The starting design is a 63-residue minibinder of two helices joined by a loop. Its target is a MOFRL domain-containing protein from Pseudomonadota, and the sequence shown may be one domain of it.

Target: MLVVGVRLRGLGLETVIASAALSLEAAAAHSLSVGMDAIILSDSIEGEARDVGQVHAAIAREIALRDRPFTKPILLLSGGETTVTFGSAPYGRGGRNSTFLLSFALGIQGFHSIHALAADTDGIDGSQANAGAFADGASVMRMRAAGIDAKKKLLGHDSWAAFEAIGDLLTTGPTGTNVNDFRAVMLR

Starting binder: MTRAEQRDRAWKKTKPIAKKAMKKERKKLKKKLKKMSEKALQTSIFNLAALMALFQLVEEDDQ

Predicted starting complex, target first:
Amino acid sequence: MLVVGVRLRGLGLETVIASAALSLEAAAAHSLSVGMDAIILSDSIEGEARDVGQVHAAIAREIALRDRPFTKPILLLSGGETTVTFGSAPYGRGGRNSTFLLSFALGIQGFHSIHALAADTDGIDGSQANAGAFADGASVMRMRAAGIDAKKKLLGHDSWAAFEAIGDLLTTGPTGTNVNDFRAVMLR
Amino acid sequence: MTRAEQRDRAWKKTKPIAKKAMKKERKKLKKKLKKMSEKALQTSIFNLAALMALFQLVEEDDQ
């Protein structure tokens, strides 16, 4: 049973660094308190949200299929600011968290033991009436049943609408703060 | 109940619980940190509440 603790250091940027580490540490502690081990992957994962989603999906599939590098049940926690690069085409409603999560959802199709959320407290997602979304191994199937082509929505930067269509938005209203992205992947 | 209503109910239930938990965590770290910004605290509350909601929703789906 792995317990991951991240202790804060007394460094000069403690307030900003402390809130990111504290958020992930509190999440890990909650998971442990309800009987699920938690691993903090990192609080500083950056890069293109679509690619970060694919990497997280690959890790989740490996654990789901082979119990490595961690044994189920396990909660993976991830933080850090991702980016969304828009191409030359018009784009829809989607931010870095919904883009990450839709890319992730595509990568975990059929893995019904995988559940996830992605949230932040500001940004494109925070400018909407929500702060994130939930996904699982049936998300893409539910999107198809609702007439949504998940891959097309991802490529069209319209990931928010895809989660809205299946009722999986986390609705919180604008928050006015932007510390970092929060990502949780539950493997059972 | 719709999926959207289920998520909203879970959020409303878990947000005050997370608020209490994060204030407790902030207090525990007080001696090592001189000040935690209110924005950082609110961000942490929202993230923890979202995680608590995920656990609750997964439990409800299992039933």
């Amino acid at each position: 049973m792995l317990v991951v603790g991240v202790r804060l250091r007394g460094l000069g940027l403690e307030t900003v660094i402390a809130s990111a580490a504290l958020s992930l540490e509190a999440a890990a502690a909650h998971s442990l308190s309800v009987g699920m081990d938690a691993i903090i992957l990192s609080d500083s994962i950056e890069g293109e949200a679509r690619d970060v989603g694919q990497v997280h999906a690959a890790i989740a599939r490996e654990i789901a299929l082979r119990d490595r590098p961690f044994t189920k049940p396990i909660l993976l926690l991830s933080g850090g600011e991702t980016t969304v690069t828009f191409g030359s085409a018009p784009y829809g409603r989607g931010g870095r968290n919904s883009t990450f999560l839709l890319s992730f959802a595509l990568g975990i199709q059929g893995f019904h033991s995988i559940h996830a959320l992605a949230a932040d407290t500001d940004g494109i997602d925070g400018s909407q009436a929500n702060a994130g979304a939930f996904a699982d191994g049936a998300s893409v199937m539910r999107m198809r049943a609702a007439g949504i082509d998940a891959k097309k929505k991802l490529l069209g930067h319209d990931s928010w609408a895809a989660f809205e269509a299946i009722g999986d938005l986390l609705t919180t209203g604008p928050t006015g703060t932007n510390v970092n992205d929060f990502r949780a992947v539950m493997l059972r | 109940m719709t999926r959207a209503e289920q998520r909203d109910r879970a959020w409303k239930k878990t947000k005050p619980i997370a608020k209490k938990a994060m204030k407790k965590e902030r207090k525990k770290l007080k001696k090592k940190l001189k000040k935690m910004s209110e924005k950082a605290l609110q961000t942490s509350i929202f993230n923890l509440a979202a995680l608590m909601a995920l656990f609750q929703l997964v439990e409800e789906d299992d039933q």

The binder's second helix makes most of the contacts. Its Leu48, Leu51, Met52 and Phe55 lie along the target helix bearing Ala26, Ala27 and His30, while its Leu54, Leu57 and Val58 rest on neighbouring strands. On the first helix, Arg3 and Arg7 form salt bridges with target Asp168, and Trp11 lies against target Leu170 and Thr172.

All structures and binding changes described here are computed predictions, not experimental observations.

## Variant 1: p.Arg26His

Binder Arg26, on the first helix, only grazes target Leu22. The binder bearing p.Arg26His is predicted to underperform the running best, still the starting design, and is set aside.

It has no reliable modelled pose, and so faint a contact does not explain the loss. Histidine favors helices less than arginine does, which may matter.

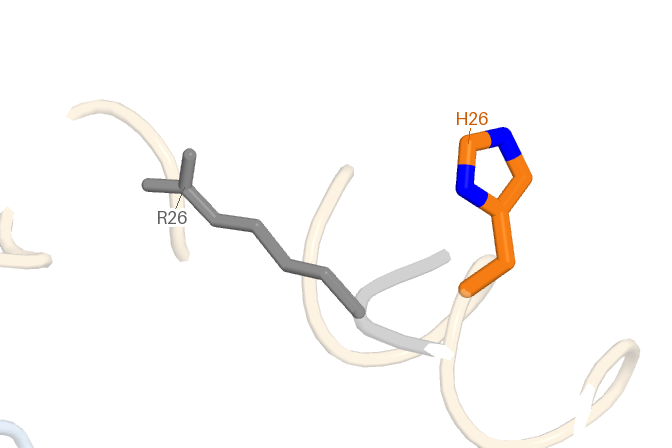
Close-up of p.Arg26His with the old side chain gray and the new one orange; target residues, blue in these close-ups, are too distant to appear. Only one of the repeated predictions is pictured each time, with dashes for its possible hydrogen bonds; the description keeps to bonds found in a majority of the models.

## Variant 2: p.Lys39Asn and p.Ser44Ala

Early in the binder's second helix, Lys39 lies against target Thr177, while Ser44 touches target Ser23 and hydrogen-bonds to the backbone of target Ser19. The predicted affinity class for this pair is improved, and it becomes the running best.

Asn39 hydrogen-bonds to Thr177 through its backbone, and Ala44 just brushes target Ser23 and Ala26. Binder Phe46 gains contact with target Asp120, and binder Ala50 with target Phe182. Smaller side chains may let the helix settle closer, though neither mutation can be credited alone.

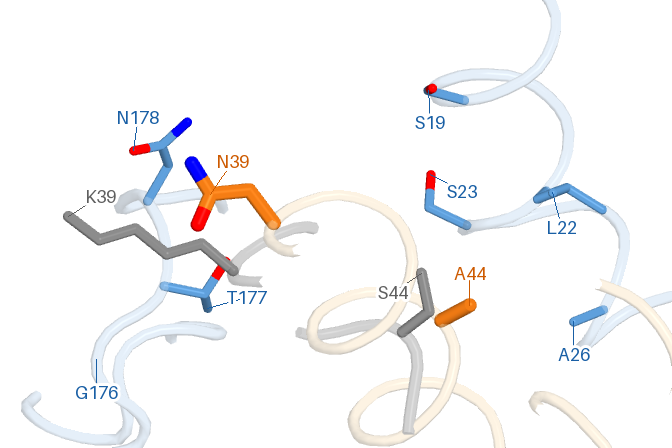
Close-up of p.Lys39Asn and p.Ser44Ala with target Ser19, Ser23, Ala26 and Thr177 among the residues drawn.

## Variant 3: p.Val58Ile

Binder Val58, late in the second helix, contacts target His115, Met186 and Arg188. Think of p.Val58Ile as a neutral mutation for predicted binding. Valine stays.

Isoleucine reaches the same residues, while binder Leu54 loses target Met186 and binder Phe55 loses target Met36. The extra carbon seems to fit without adding anything overall.

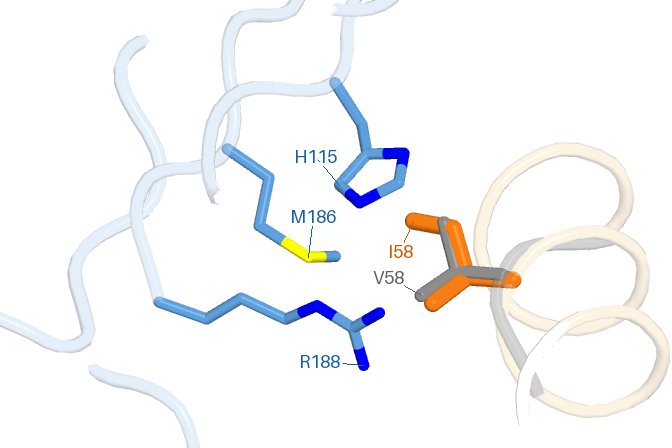
Close-up of p.Val58Ile with target His115, Met186 and Arg188.

## Variant 4: p.Arg3Leu and p.Phe46Tyr

Binder Arg3 pairs with target Asp168, hydrogen-bonds to the backbone of target Ile166 and touches target Arg142 and Gly167. Binder Phe46 nestles among target Ala119, Asp120, Thr121, Ala131, Thr172 and Thr175. Set against the running best, this variant's predicted binding is judged far worse, and it is dropped.

No dependable pose emerges. Leucine cannot form arginine's salt bridge, and tyrosine's hydroxyl may crowd an enclosed site. Either could be responsible.

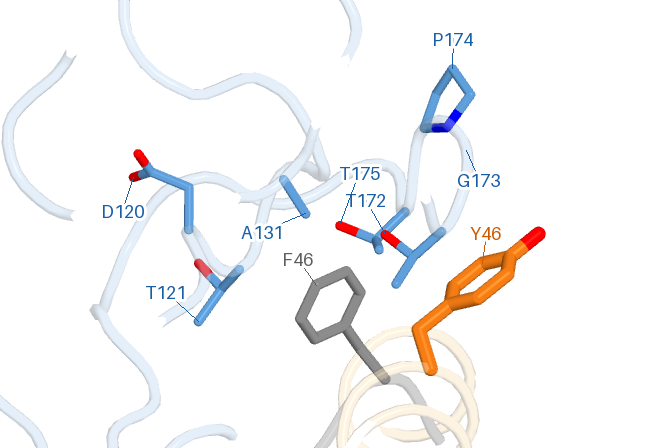
Close-up of p.Phe46Tyr with target residues including Asp120, Thr121, Ala131, Thr172 and Thr175.

## Variant 5: p.Ala4Thr and p.Met52His

Binder Ala4 shares a backbone hydrogen bond with target Gly167, and binder Met52 rests on target His30. With p.Ala4Thr and p.Met52His, predicted affinity falls sharply, so neither is kept.

The variant cannot be placed with confidence. A branched threonine might hinder the close backbone approach, and histidine might pack less readily than flexible methionine.

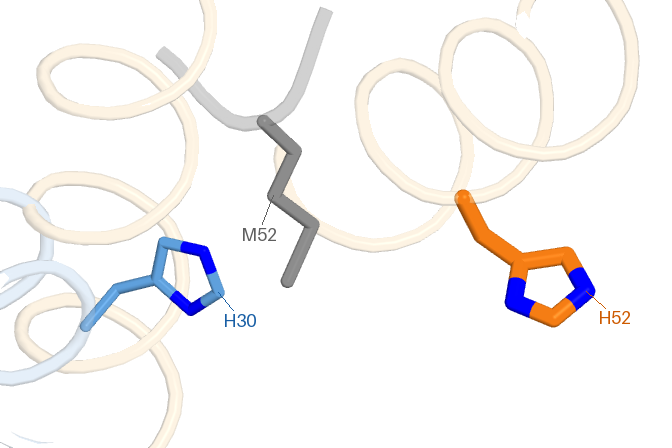
Close-up of p.Met52His with target His30, the variant laid onto the earlier design's pose.

## Variant 6: p.Leu54Phe

Binder Leu54 covers target Ala116, Leu117, Phe134 and Met186, a hydrophobic patch on the strands. The binder bearing p.Leu54Phe is predicted to perform like the running best, which keeps its leucine.

The ring retains those partners and adds target His115 and Ala184, but binder Ala50 loses target Leu117 and binder Val58 loses target Arg188. Gains at one position appear to be offset by losses at its neighbours.

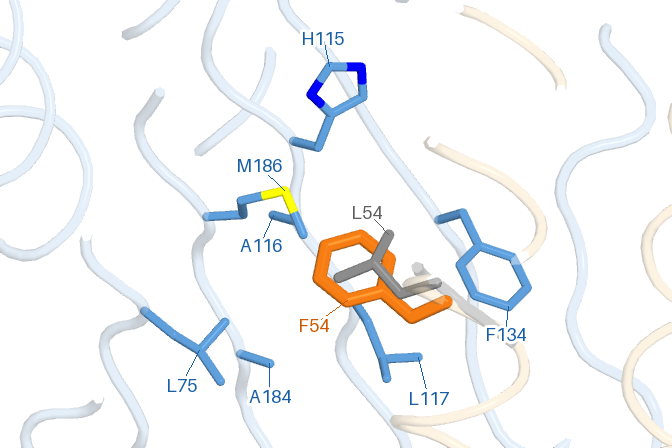
Close-up of p.Leu54Phe with target Leu75, His115, Ala116, Leu117, Phe134, Ala184 and Met186.

## Variant 7: p.Arg7Leu and p.Leu54Ile

Binder Arg7 lies against target Phe134 and pairs with target Asp168, while binder Leu54 occupies the patch just described. The predicted affinity class for this pair is severely compromised, and the running best stands.

There is no trustworthy pose to inspect. Removing the salt bridge is a plausible cause. Position 54 accepts phenylalanine, but isoleucine branches nearer the backbone and could also fit poorly.

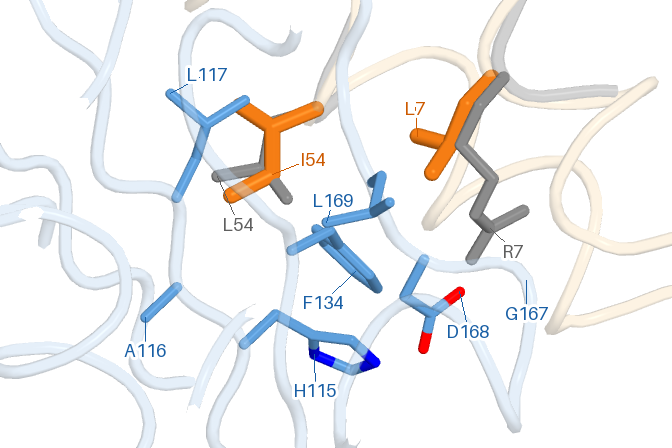
Close-up of p.Leu54Ile and p.Arg7Leu with target residues including Ala116, Leu117, Phe134 and Asp168.

## Variant 8: p.Asn47Ser

Binder Asn47, midway along the second helix, hydrogen-bonds to the backbone of target Ser23 and touches target Phe182. Think of p.Asn47Ser as a large upgrade to predicted binding. It is carried forward.

Serine keeps the Phe182 contact and gives up the hydrogen bond. Farther away, binder Leu29 meets target Ile17, and binder Lys35 forms a backbone hydrogen bond with target Thr15. This mutation comes alone, so the gain belongs to it. Space here is probably tight enough that a smaller residue is worth more than the bond.

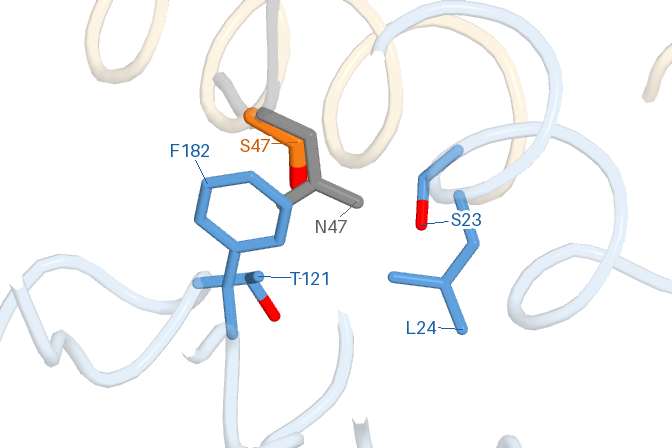
Close-up of p.Asn47Ser with target Ser23, Leu24, Thr121 and Phe182.

## Variant 9: p.Gln42Met and p.Leu51Lys

Binder Gln42 touches target Thr177, and binder Leu51 sits among target Ala27, Leu75 and Phe182. Compared with the running best, this variant's computed binding is judged far worse, and it goes no further.

Its pose is uncertain. Lysine is the likelier culprit, since burying a charge among nonpolar residues is costly, but methionine is not tested separately.

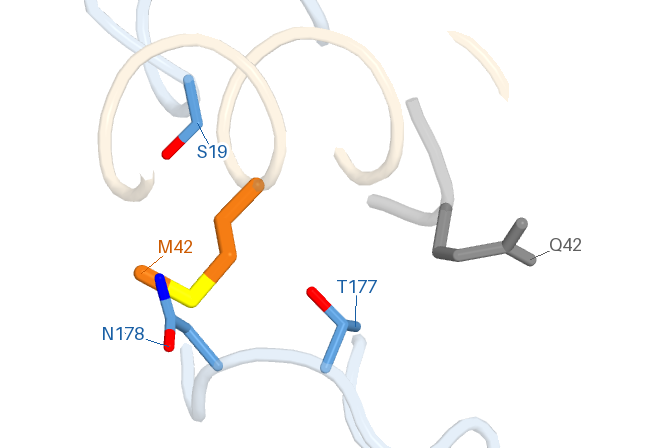
Close-up of p.Gln42Met with target Ser19, Thr177 and Asn178, the variant laid onto the earlier design's pose.

## Variant 10: p.Lys32Glu

Binder Lys32, at the end of the first helix, has no lasting contact with the target. With p.Lys32Glu, predicted affinity falls, so lysine stays.

Glutamate finds no steady partner either, yet binder Leu29 and Lys34 both lose target Ile17. The charge reversal may disturb the adjoining binder loop indirectly.

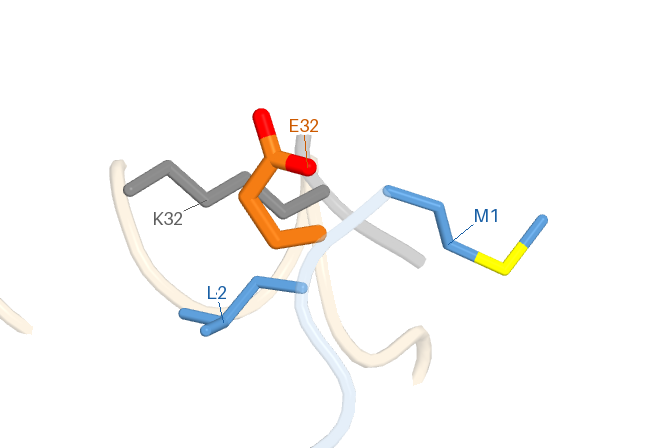
Close-up of p.Lys32Glu with target Met1 and Leu2.

## Variant 11: p.Trp11Leu and p.Lys35Gln

Binder Trp11 lies on target Leu170 and Thr172. Binder Lys35, in the loop, shares a backbone hydrogen bond with target Thr15 and sits near the like charges of target Arg7 and Arg9. The binder bearing both mutations is predicted to fall far short of the running best and is discarded.

Leu11 keeps tryptophan's partners, though presumably with less surface. Gln35 has no steady contact, and binder Leu29 and Lys34 again lose target Ile17. Any relief from charge repulsion seems outweighed by a looser loop, the smaller residue at 11, or both.

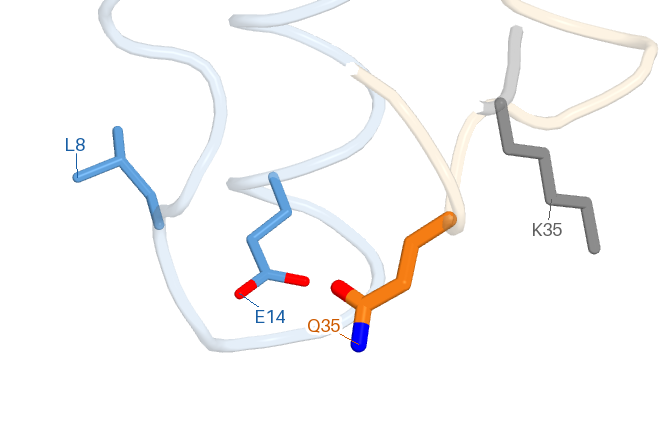
Close-up of p.Lys35Gln with target Leu8 and Glu14, the old binder laid onto the new pose.

## Variant 12: p.Arg7Gln and p.Leu57Arg

Binder Arg7 and Leu57 both touch target Phe134, and Arg7 also pairs with target Asp168. The predicted affinity class for this variant is badly compromised, and it is not adopted.

Gln7 makes no steady contact, while Arg57 stays on Phe134 and takes up a salt bridge with Asp168. The pose shifts, and binder Arg3 loses its hydrogen bond to target Ile166. A salt bridge supplied from the other helix apparently cannot replace the original arrangement.

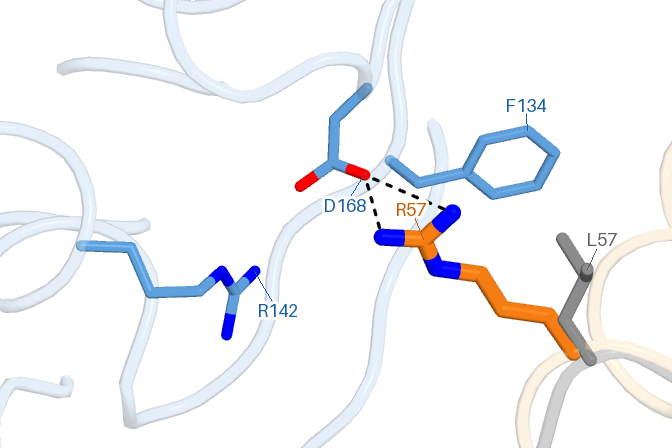
Close-up of p.Leu57Arg with target Phe134, Arg142 and Asp168.

## Variant 13: p.Arg3Trp and p.Leu29Tyr

Binder Arg3 now pairs with both Asp136 and Asp168 of the target, and binder Leu29 touches target Ile17. Think of these mutations together as a large downgrade to predicted binding. Neither is retained.

Trp3 hydrogen-bonds to Asp168 and the backbone of target Ile166 but cannot form salt bridges. Tyr29 has no stable partner, and the backbone bond between binder Ala4 and target Gly167 disappears. As with leucine at position 3, the missing charge may matter, though the second mutation clouds the inference.

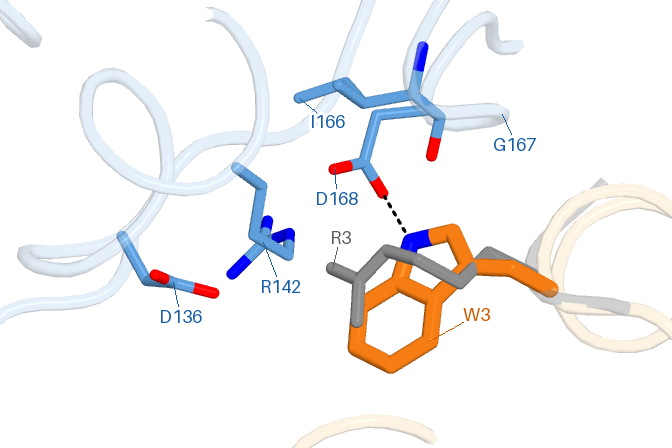
Close-up of p.Arg3Trp with target Asp136, Arg142, Ile166, Gly167 and Asp168.

## Variant 14: p.Met52Leu and p.Leu57Lys

Binder Met52 rests on target His30, and binder Leu57 on target Phe134. Weighed against the running best, this variant's predicted binding is judged far worse, so both original residues remain.

The replacements keep those contacts, but Lys57 brings a positive charge near target Arg142, and binder Met22 loses target Ala26. Both cations tried at 57 accompany large losses, suggesting a preference for a nonpolar residue, although neither comes alone.

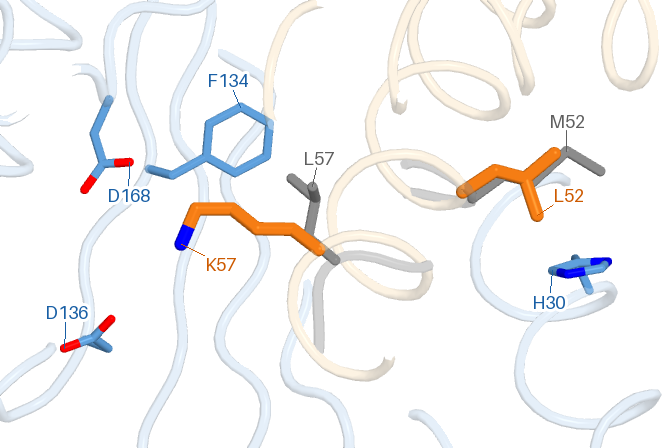
Close-up of p.Leu57Lys and p.Met52Leu with target His30, Phe134, Asp136 and Asp168.

## Variant 15: p.Arg3Asp and p.Ser47Leu

Binder Arg3 bridges target Asp136 and Asp168, and binder Ser47 touches target Phe182. With p.Arg3Asp and p.Ser47Leu, predicted affinity falls steeply, and the running best is unchanged.

No convincing pose is found. Aspartate would face like charges, and leucine adds bulk where a smaller residue is predicted to help, so both may contribute.

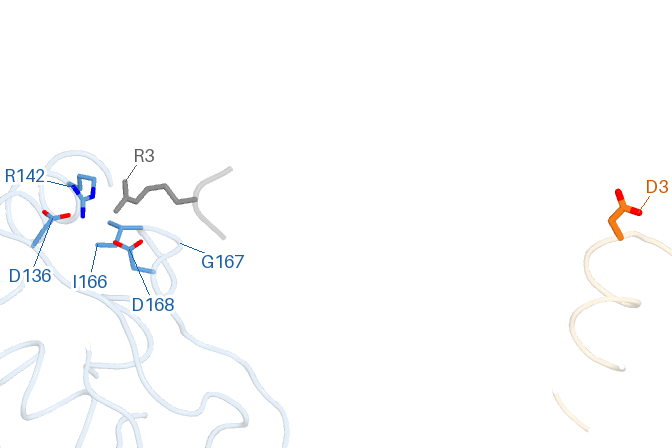
Close-up of p.Arg3Asp with target Asp136, Arg142, Ile166, Gly167 and Asp168, the variant laid onto the earlier design's pose.

## Variant 16: p.Met36Val and p.Thr43Ala

Binder Met36, in the loop, touches target Leu22. Binder Thr43 lies against target Thr121 and hydrogen-bonds to target Thr177. The binder bearing p.Met36Val and p.Thr43Ala is predicted to outperform the running best by a wide margin and replaces it.

Val36 contacts target Ile17 as well as Leu22. Ala43 keeps Thr121 and hydrogen-bonds through its backbone to target Ser23, while binder Asn39 gains a side-chain hydrogen bond to Thr177. Smaller residues again seem to allow a snugger fit, though their separate contributions are unknown.

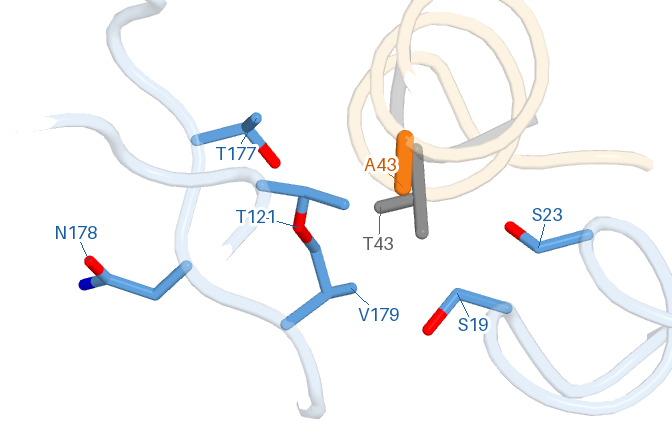
Close-up of p.Thr43Ala with target Ser19, Ser23, Thr121, Thr177, Asn178 and Val179.

## The resulting design

The overall best carries p.Met36Val, p.Lys39Asn, p.Thr43Ala, p.Ser44Ala and p.Asn47Ser. It has a confidently modelled interface and is predicted to bind far better than the starting design.

Final binder: MTRAEQRDRAWKKTKPIAKKAMKKERKKLKKKLKKVSENALQAAIFSLAALMALFQLVEEDDQ

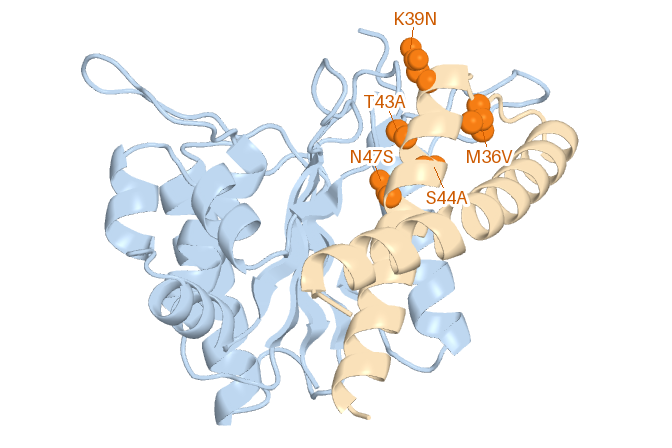
The whole final complex, with the target pale blue, the binder pale orange and side chains that differ from the start shown as orange spheres.

## What this target wants

The predictions favor small side chains at binder positions 43, 44 and 47, facing the region around target Ser23, with serine at 47 the best-isolated evidence. Asn39 beside target Thr177 and a compact hydrophobic Val36 against target Ile17 and Leu22 belong to the same favored arrangement.

They also favor keeping the hydrophobic face of binder Phe46, Leu51, Met52, Leu54, Phe55, Leu57 and Val58, along with Trp11. Modest enlargement at 54 or 58 is tolerated without predicted benefit. At the target's Asp136 and Asp168, the preferred arrangement has binder Arg3 reaching both and binder Arg7 reaching Asp168, with Ala4 close against target Gly167.

The predictions argue against removing those arginines, putting charges at 51 or 57, enlarging 47, or loosening the binder loop from target Thr15 and Ile17. Most of these warnings come from paired mutations, so they are less certain for any one position. Binder Arg26 and Lys32 also seem best left alone, despite having little or no contact with the target.